Substitutions in a minibinder against a P27 family phage terminase small subunit from Parabacteroides

Target sequence: MAKKYIFKIPDWVQPGTKNFIKAVIKSITPRPEDEGLLMSLCANYDTMLQARDTIAREGVCIKCGDKTVRHPATAVLKQSSDLVVTICKSFRITRKEAPQDLERELSPIEQYFKEVGVLNH

Starting binder sequence: MSAIEKFMKELEKTHKKLEKLLDKLLNNDDDDEDEELGRKIFQALMIQAILANIIEYLMEAEERRRRRRGS

Folding the sequences together gives this model.
Amino acid sequence: MAKKYIFKIPDWVQPGTKNFIKAVIKSITPRPEDEGLLMSLCANYDTMLQARDTIAREGVCIKCGDKTVRHPATAVLKQSSDLVVTICKSFRITRKEAPQDLERELSPIEQYFKEVGVLNH
Amino acid sequence: MSAIEKFMKELEKTHKKLEKLLDKLLNNDDDDEDEELGRKIFQALMIQAILANIIEYLMEAEERRRRRRGS
């Protein structure tokens, strides 16, 4: 009987990260070779949440001396968000019906505007 | 409301939607609904990344504009 691999979610992630990783585990069958990517996903998703919370608390700009500069967390948010998407693509957690190579691959922003009817005042 | 503030509001809305989708997926026993929820979750992740990139781009553009005026 083959032994089933179980990924242990690190204790240091916040609850929102734990919920996301549980959803990922439910969607795939983790293999031992996936451990590195799953740990990277834990770290980057958690960092993304921390950056989002920091920006919500402190704003997108901070004072550095007598100048106002962008909050470094905005760069962290972008970088961690990009990595989360990249790692999720690696696990193929999207449906098979996602845009395919046969058609021109729409950029994420093109997909967003195609599908969203959000009012902006 | 500045463009940056507008995109920050959209980021917050997308984050809340993502959290609701995660709760639904984790509490759901229907395999067909799991596939639909998974697709929506990934779409929300992509939208978050897009919004984060737009915000960073606008922040960099704002900094360049201030530097030119301050010089």

Every structure and outcome here comes from computer prediction, not laboratory measurement.

1. Changing binder histidine 15 to phenylalanine and isoleucine 50 to methionine leaves computed binding about unaltered. In the first helix, Phe15 gives up a hydrogen bond to target Arg52 but lies against that residue, Met48 and Leu49, perhaps an even trade. In the second helix, Met50 keeps target Ile109 and loses Pro108. The starting design remains the parent.

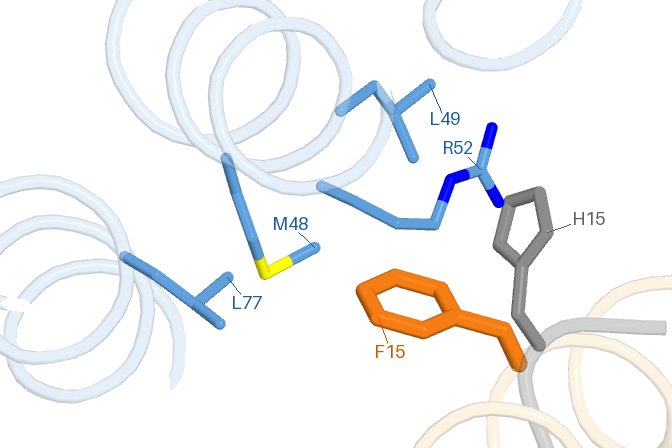
Histidine 15 to phenylalanine near target Met48, Leu49, Arg52 and Leu77, with the old side chain gray, the new one orange and target residues blue. Throughout, dashed lines are the polar contacts of just the one model drawn; a bond that most other predictions lack is treated as absent in the text.

2. With asparagine 28 to serine and asparagine 53 to aspartate, the predicted interaction is essentially unaffected. The loop's hydrogen bond to target Lys26 involves backbone and survives. Asp53 replaces a hydrogen bond to target Asp82 with a clash of like charges, and the binder shifts. The contacts don't explain why this is tolerated.

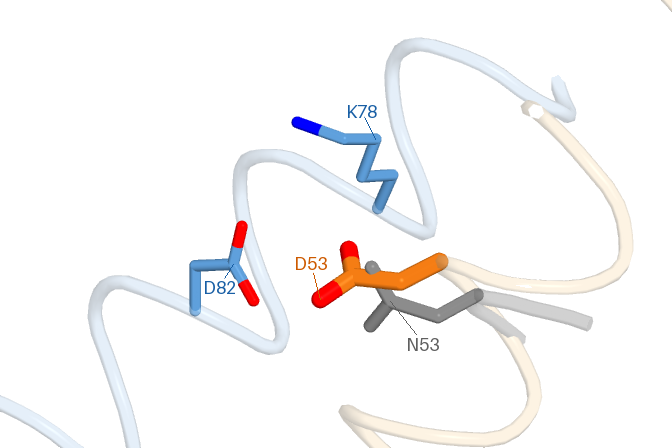
Asparagine 53 to aspartate beside target Lys78 and Asp82.

3. Histidine 15 to tryptophan with leucine 26 to lysine likely makes a looser binder than the parent. Trp15 loses the hydrogen bond to target Arg52 while reaching Leu77. Leu26 nestles against target Asn19, Lys22 and Ala23, whereas its replacement only grazes Asn19. Positive charge may be unwelcome beside the target's lysines, though the tryptophan could share the blame.

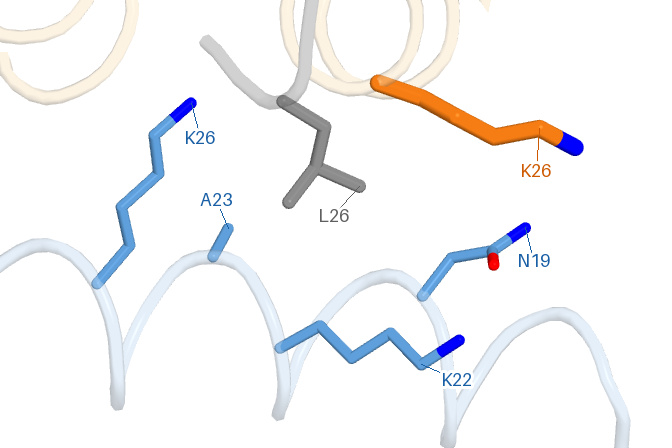
Leucine 26 to lysine near target Asn19, Lys22, Ala23 and Lys26.

4. With glutamate 60 to tyrosine and glutamate 63 to aspartate in place, the model has the target engaged less well. Both glutamates, late in the second helix, form salt bridges with target Arg70. Tyr60 is uncharged and merely brushes it, while the shorter Asp63 has no stable partner. Losing these charge pairs is the probable cost.

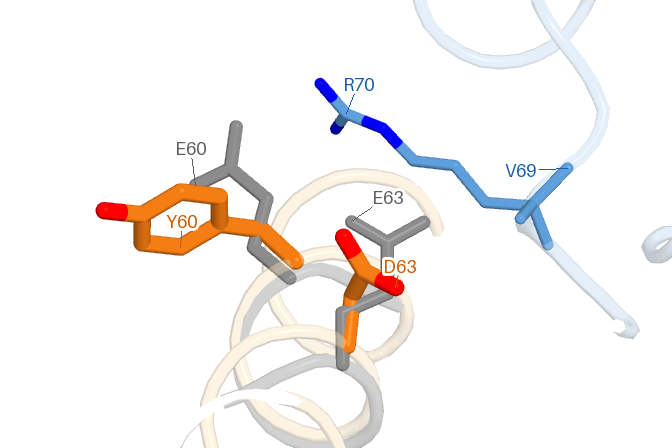
Glutamate 60 to tyrosine and glutamate 63 to aspartate near target Val69 and Arg70.

5. Leucine 11 to valine with phenylalanine 42 to isoleucine appears to have little effect on predicted binding. Position 11 is marginal to the interface either way. Phe42 covers target Val85, Cys88 and Lys89; in a shifted pose, Ile42 contacts Cys88 and Ile93. A different hydrophobic shape seems acceptable here.

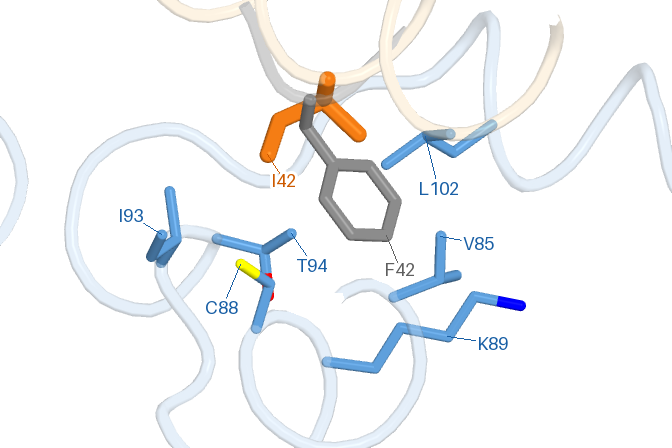
Phenylalanine 42 to isoleucine near target Val85, Cys88, Lys89 and Ile93.

6. Arginine 39 to glutamate with glutamate 60 to aspartate makes for a better binder in the model. Arg39, in the second helix, has no lasting contact, but Glu39 forms a salt bridge with target Arg92. Asp60 keeps the bridge to target Arg70. The charge reversal is an appealing explanation, although neither substitution is tested alone. This mutant becomes the parent.

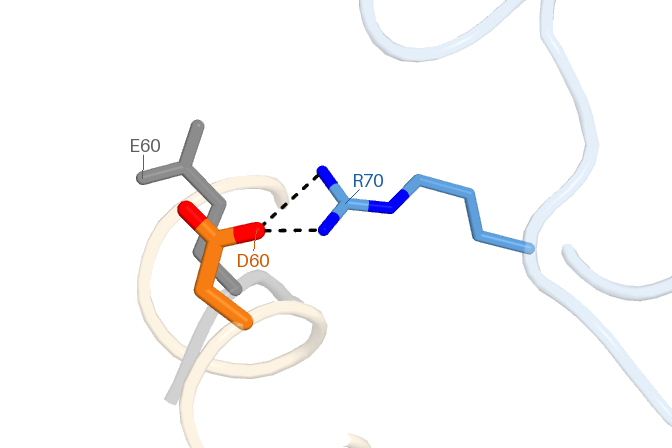
Glutamate 60 to aspartate beside target Arg70.

7. For alanine 52 to leucine with glutamate 63 to glutamine, computed binding is weaker. Ala52 fits against target Leu77 and Lys78, while the larger leucine keeps only Leu77. Gln63 reduces a salt bridge with target Arg70 to a hydrogen bond. Binder Ile4 and Met8 also lose contacts, so crowding, lost charge or both may be responsible.

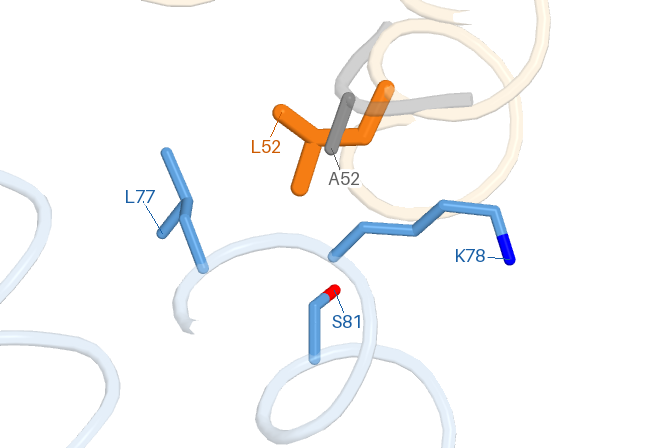
Alanine 52 to leucine near target Leu77, Lys78 and Ser81.

8. With asparagine 28 to tyrosine and phenylalanine 42 to aspartate, the predicted interaction suffers badly. The mutant cannot be placed reliably, so its contacts are unknown. In the parent, Asn28 hydrogen-bonds to target Lys26, and Phe42 rests on target Val85, Cys88, Lys89 and Arg92. Putting a small charged group on that partly hydrophobic patch is plausibly costly, but the bulky loop tyrosine may also matter.

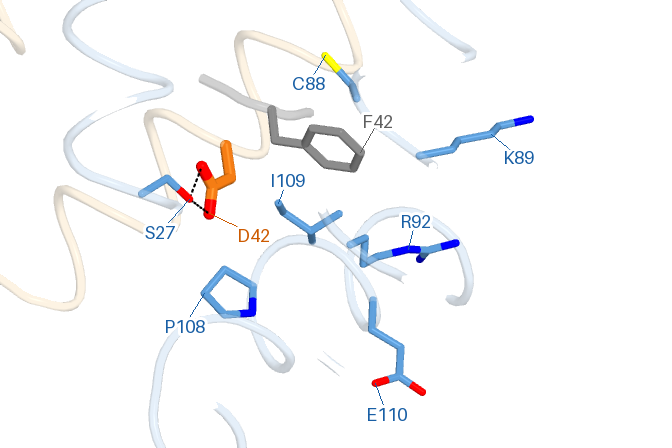
Phenylalanine 42 to aspartate near target Cys88, Lys89 and Arg92.

9. Glutamate 12 to phenylalanine with leucine 26 to aspartate likely loosens binding. Glu12 only skims target Arg52, whereas Phe12 lies against Arg52, Ile55 and Ala56. Asp26, however, loses the leucine's hold on target Asn19, Lys22 and Ala23. Both charges have now appeared at position 26 in poorer mutants, suggesting that nonpolar contact is what counts there.

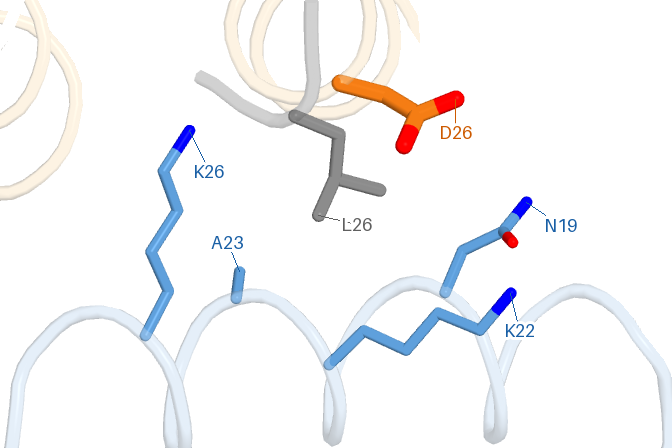
Leucine 26 to aspartate near target Asn19, Lys22, Ala23 and Lys26.

10. With glutamate 39 to tyrosine and glutamine 43 to threonine, modelled engagement is far worse than the parent's. Target Arg92 loses both its salt bridge to position 39 and its contact with binder Phe42. Position 43 has no consistent partner before or after. This supports an acid at 39, though the contacts hardly account for so large a drop.

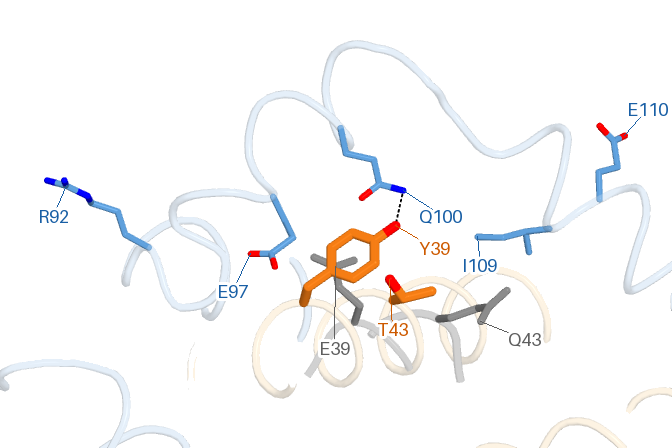
Glutamate 39 to tyrosine and glutamine 43 to threonine, with target Arg92, Glu97 and Gln100 among the residues drawn.

11. Isoleucine 4 to glutamine with aspartate 60 to asparagine is predicted to impair binding severely, leaving no trustworthy model of the complex. The parent's Ile4 sits against target Val60, and its Asp60 pairs with target Arg70. The mutant gives up a hydrophobic side chain and a charge together, so their effects cannot be separated.

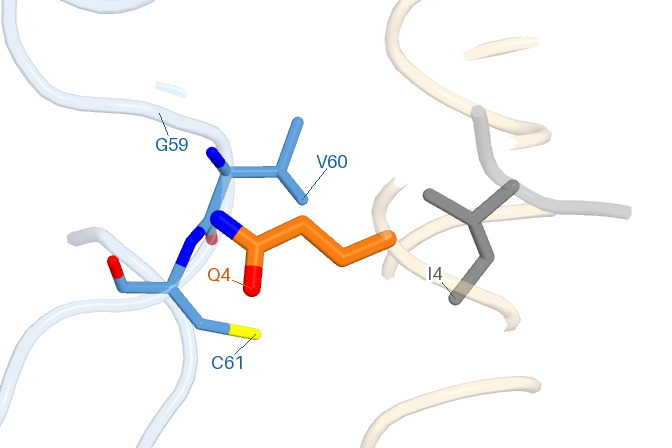
Isoleucine 4 to glutamine, overlaid on the parent's pose, near target Gly59, Val60 and Cys61.

12. Leucine 22 to isoleucine with methionine 59 to leucine makes for a better predicted binder. In the first helix, Ile22 keeps target Phe20 and adds Asn19. Leu59 meets target Val60, Arg70 and Thr74 just as methionine does. Binder Asp60 settles against Arg70, while Ile4 leaves Val60. The branched side chains may fit more snugly, but neither earns separate credit. This mutant is the new parent.

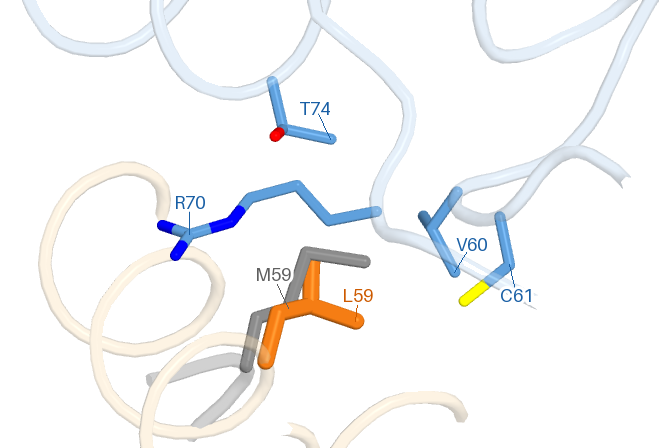
Methionine 59 to leucine near target Val60, Cys61, Arg70 and Thr74.

13. Histidine 15 to phenylalanine with glutamate 56 to proline gives weaker computed binding. Phe15 makes the same trade as in mutant 1, which points suspicion at the proline. Glu56 forms a salt bridge with target Arg70, hydrogen-bonds to Thr74 and touches Ala75 and Lys78. Pro56 retains only faint contact and may distort the second helix.

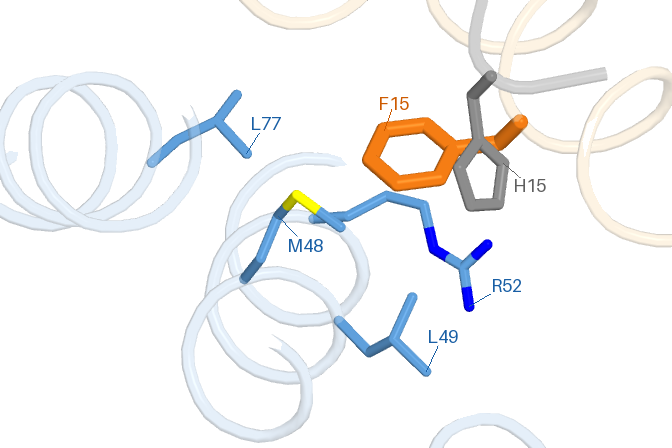
Histidine 15 to phenylalanine near target Met48, Leu49, Arg52 and Leu77.

14. With histidine 15 to phenylalanine and phenylalanine 42 to tyrosine, the modelled interaction is about the same. Phe15 again exchanges a hydrogen bond for nonpolar contact, now including target Leu77. Tyr42 keeps target Cys88 and Lys89 and swaps Val85 for Arg92. Both rings seem to be workable alternatives.

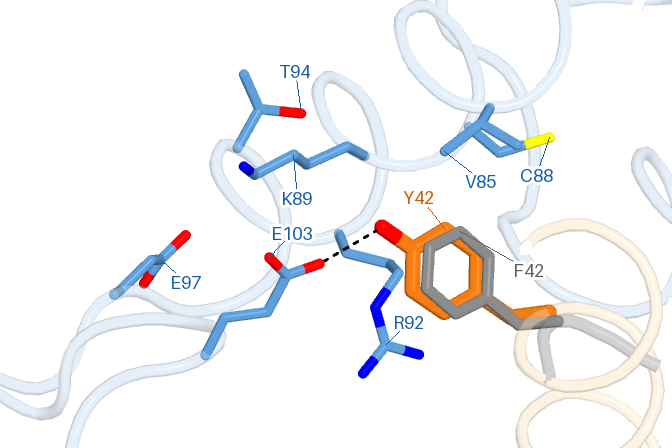
Phenylalanine 42 to tyrosine near target Val85, Cys88, Lys89 and Arg92.

15. Phenylalanine 42 to tyrosine with asparagine 53 to histidine likely binds neither tighter nor looser than the parent. Tyr42 adds target Arg92 to the phenylalanine's contacts. His53 preserves the contact with target Lys78 and the hydrogen bond to Asp82, apparently doing the asparagine's job.

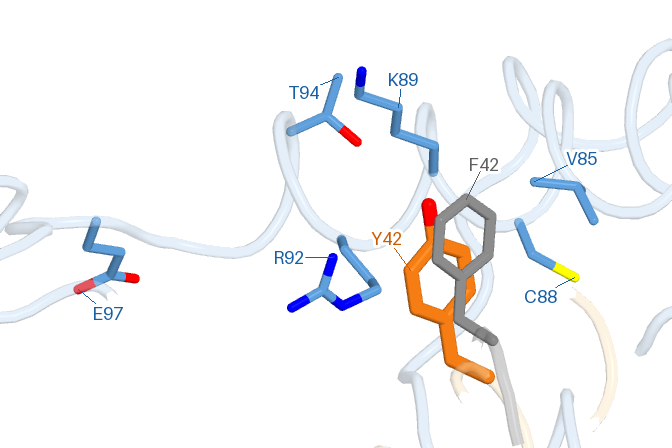
Phenylalanine 42 to tyrosine beside target Val85, Cys88, Lys89 and Arg92.

16. With leucine 26 to valine and phenylalanine 42 to tyrosine, the target is predicted to be engaged about as well as by the parent. Val26 retains target Asn19, Lys22 and Ala23, consistent with a nonpolar preference, and Tyr42 again reaches target Arg92. Binder Glu63 loses its salt bridge to target Arg70 without evident cost.

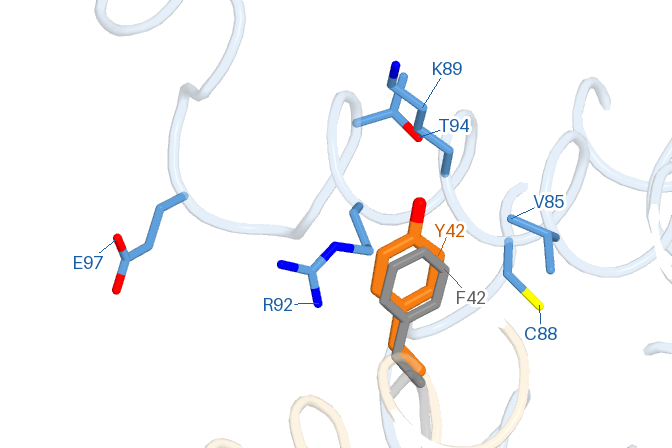
Phenylalanine 42 to tyrosine with target Val85, Cys88, Lys89 and Arg92.

The best design overall is mutant 12, predicted to bind better than the start. It carries leucine 22 to isoleucine, arginine 39 to glutamate, methionine 59 to leucine and glutamate 60 to aspartate.

Final sequence: MSAIEKFMKELEKTHKKLEKLIDKLLNNDDDDEDEELGEKIFQALMIQAILANIIEYLLDAEERRRRRRGS

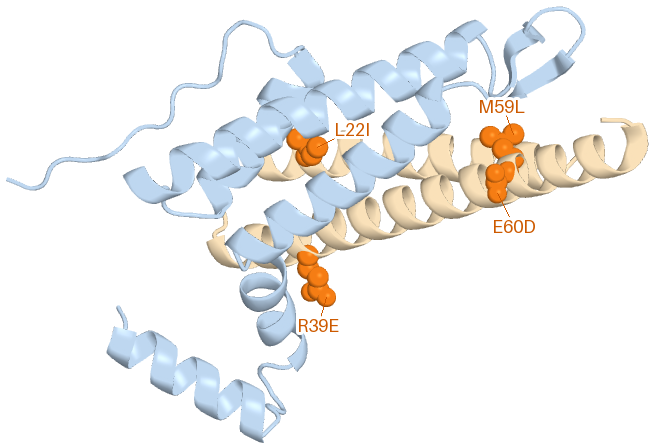
The final complex, with the target pale blue, the binder pale orange and side chains that differ from the start as orange spheres.

For this target, the predictions favor hydrophobic contacts along both binder helices: Ile22 against target Phe20, leucine or valine at 26 against target Ala23, phenylalanine, tyrosine or isoleucine at 42 against target Cys88, and Leu59 against target Val60. Binder Met8, Leu18, Leu25 and Leu45 also line the interface but are never varied. Positions 15 and 53 allow some latitude.

The predictions also favor acids facing target Arg70, especially binder Glu56 and Asp60, with Glu63 less certain. Glutamate is preferred at 39, although its bridge to target Arg92 is not a steady feature of the final model. The things to avoid appear to be charge at 26, aspartate at 42, bulk at 52, proline at 56 and loss of the acids at 39 or 60. Because all substitutions come in pairs, each of these preferences is an inference.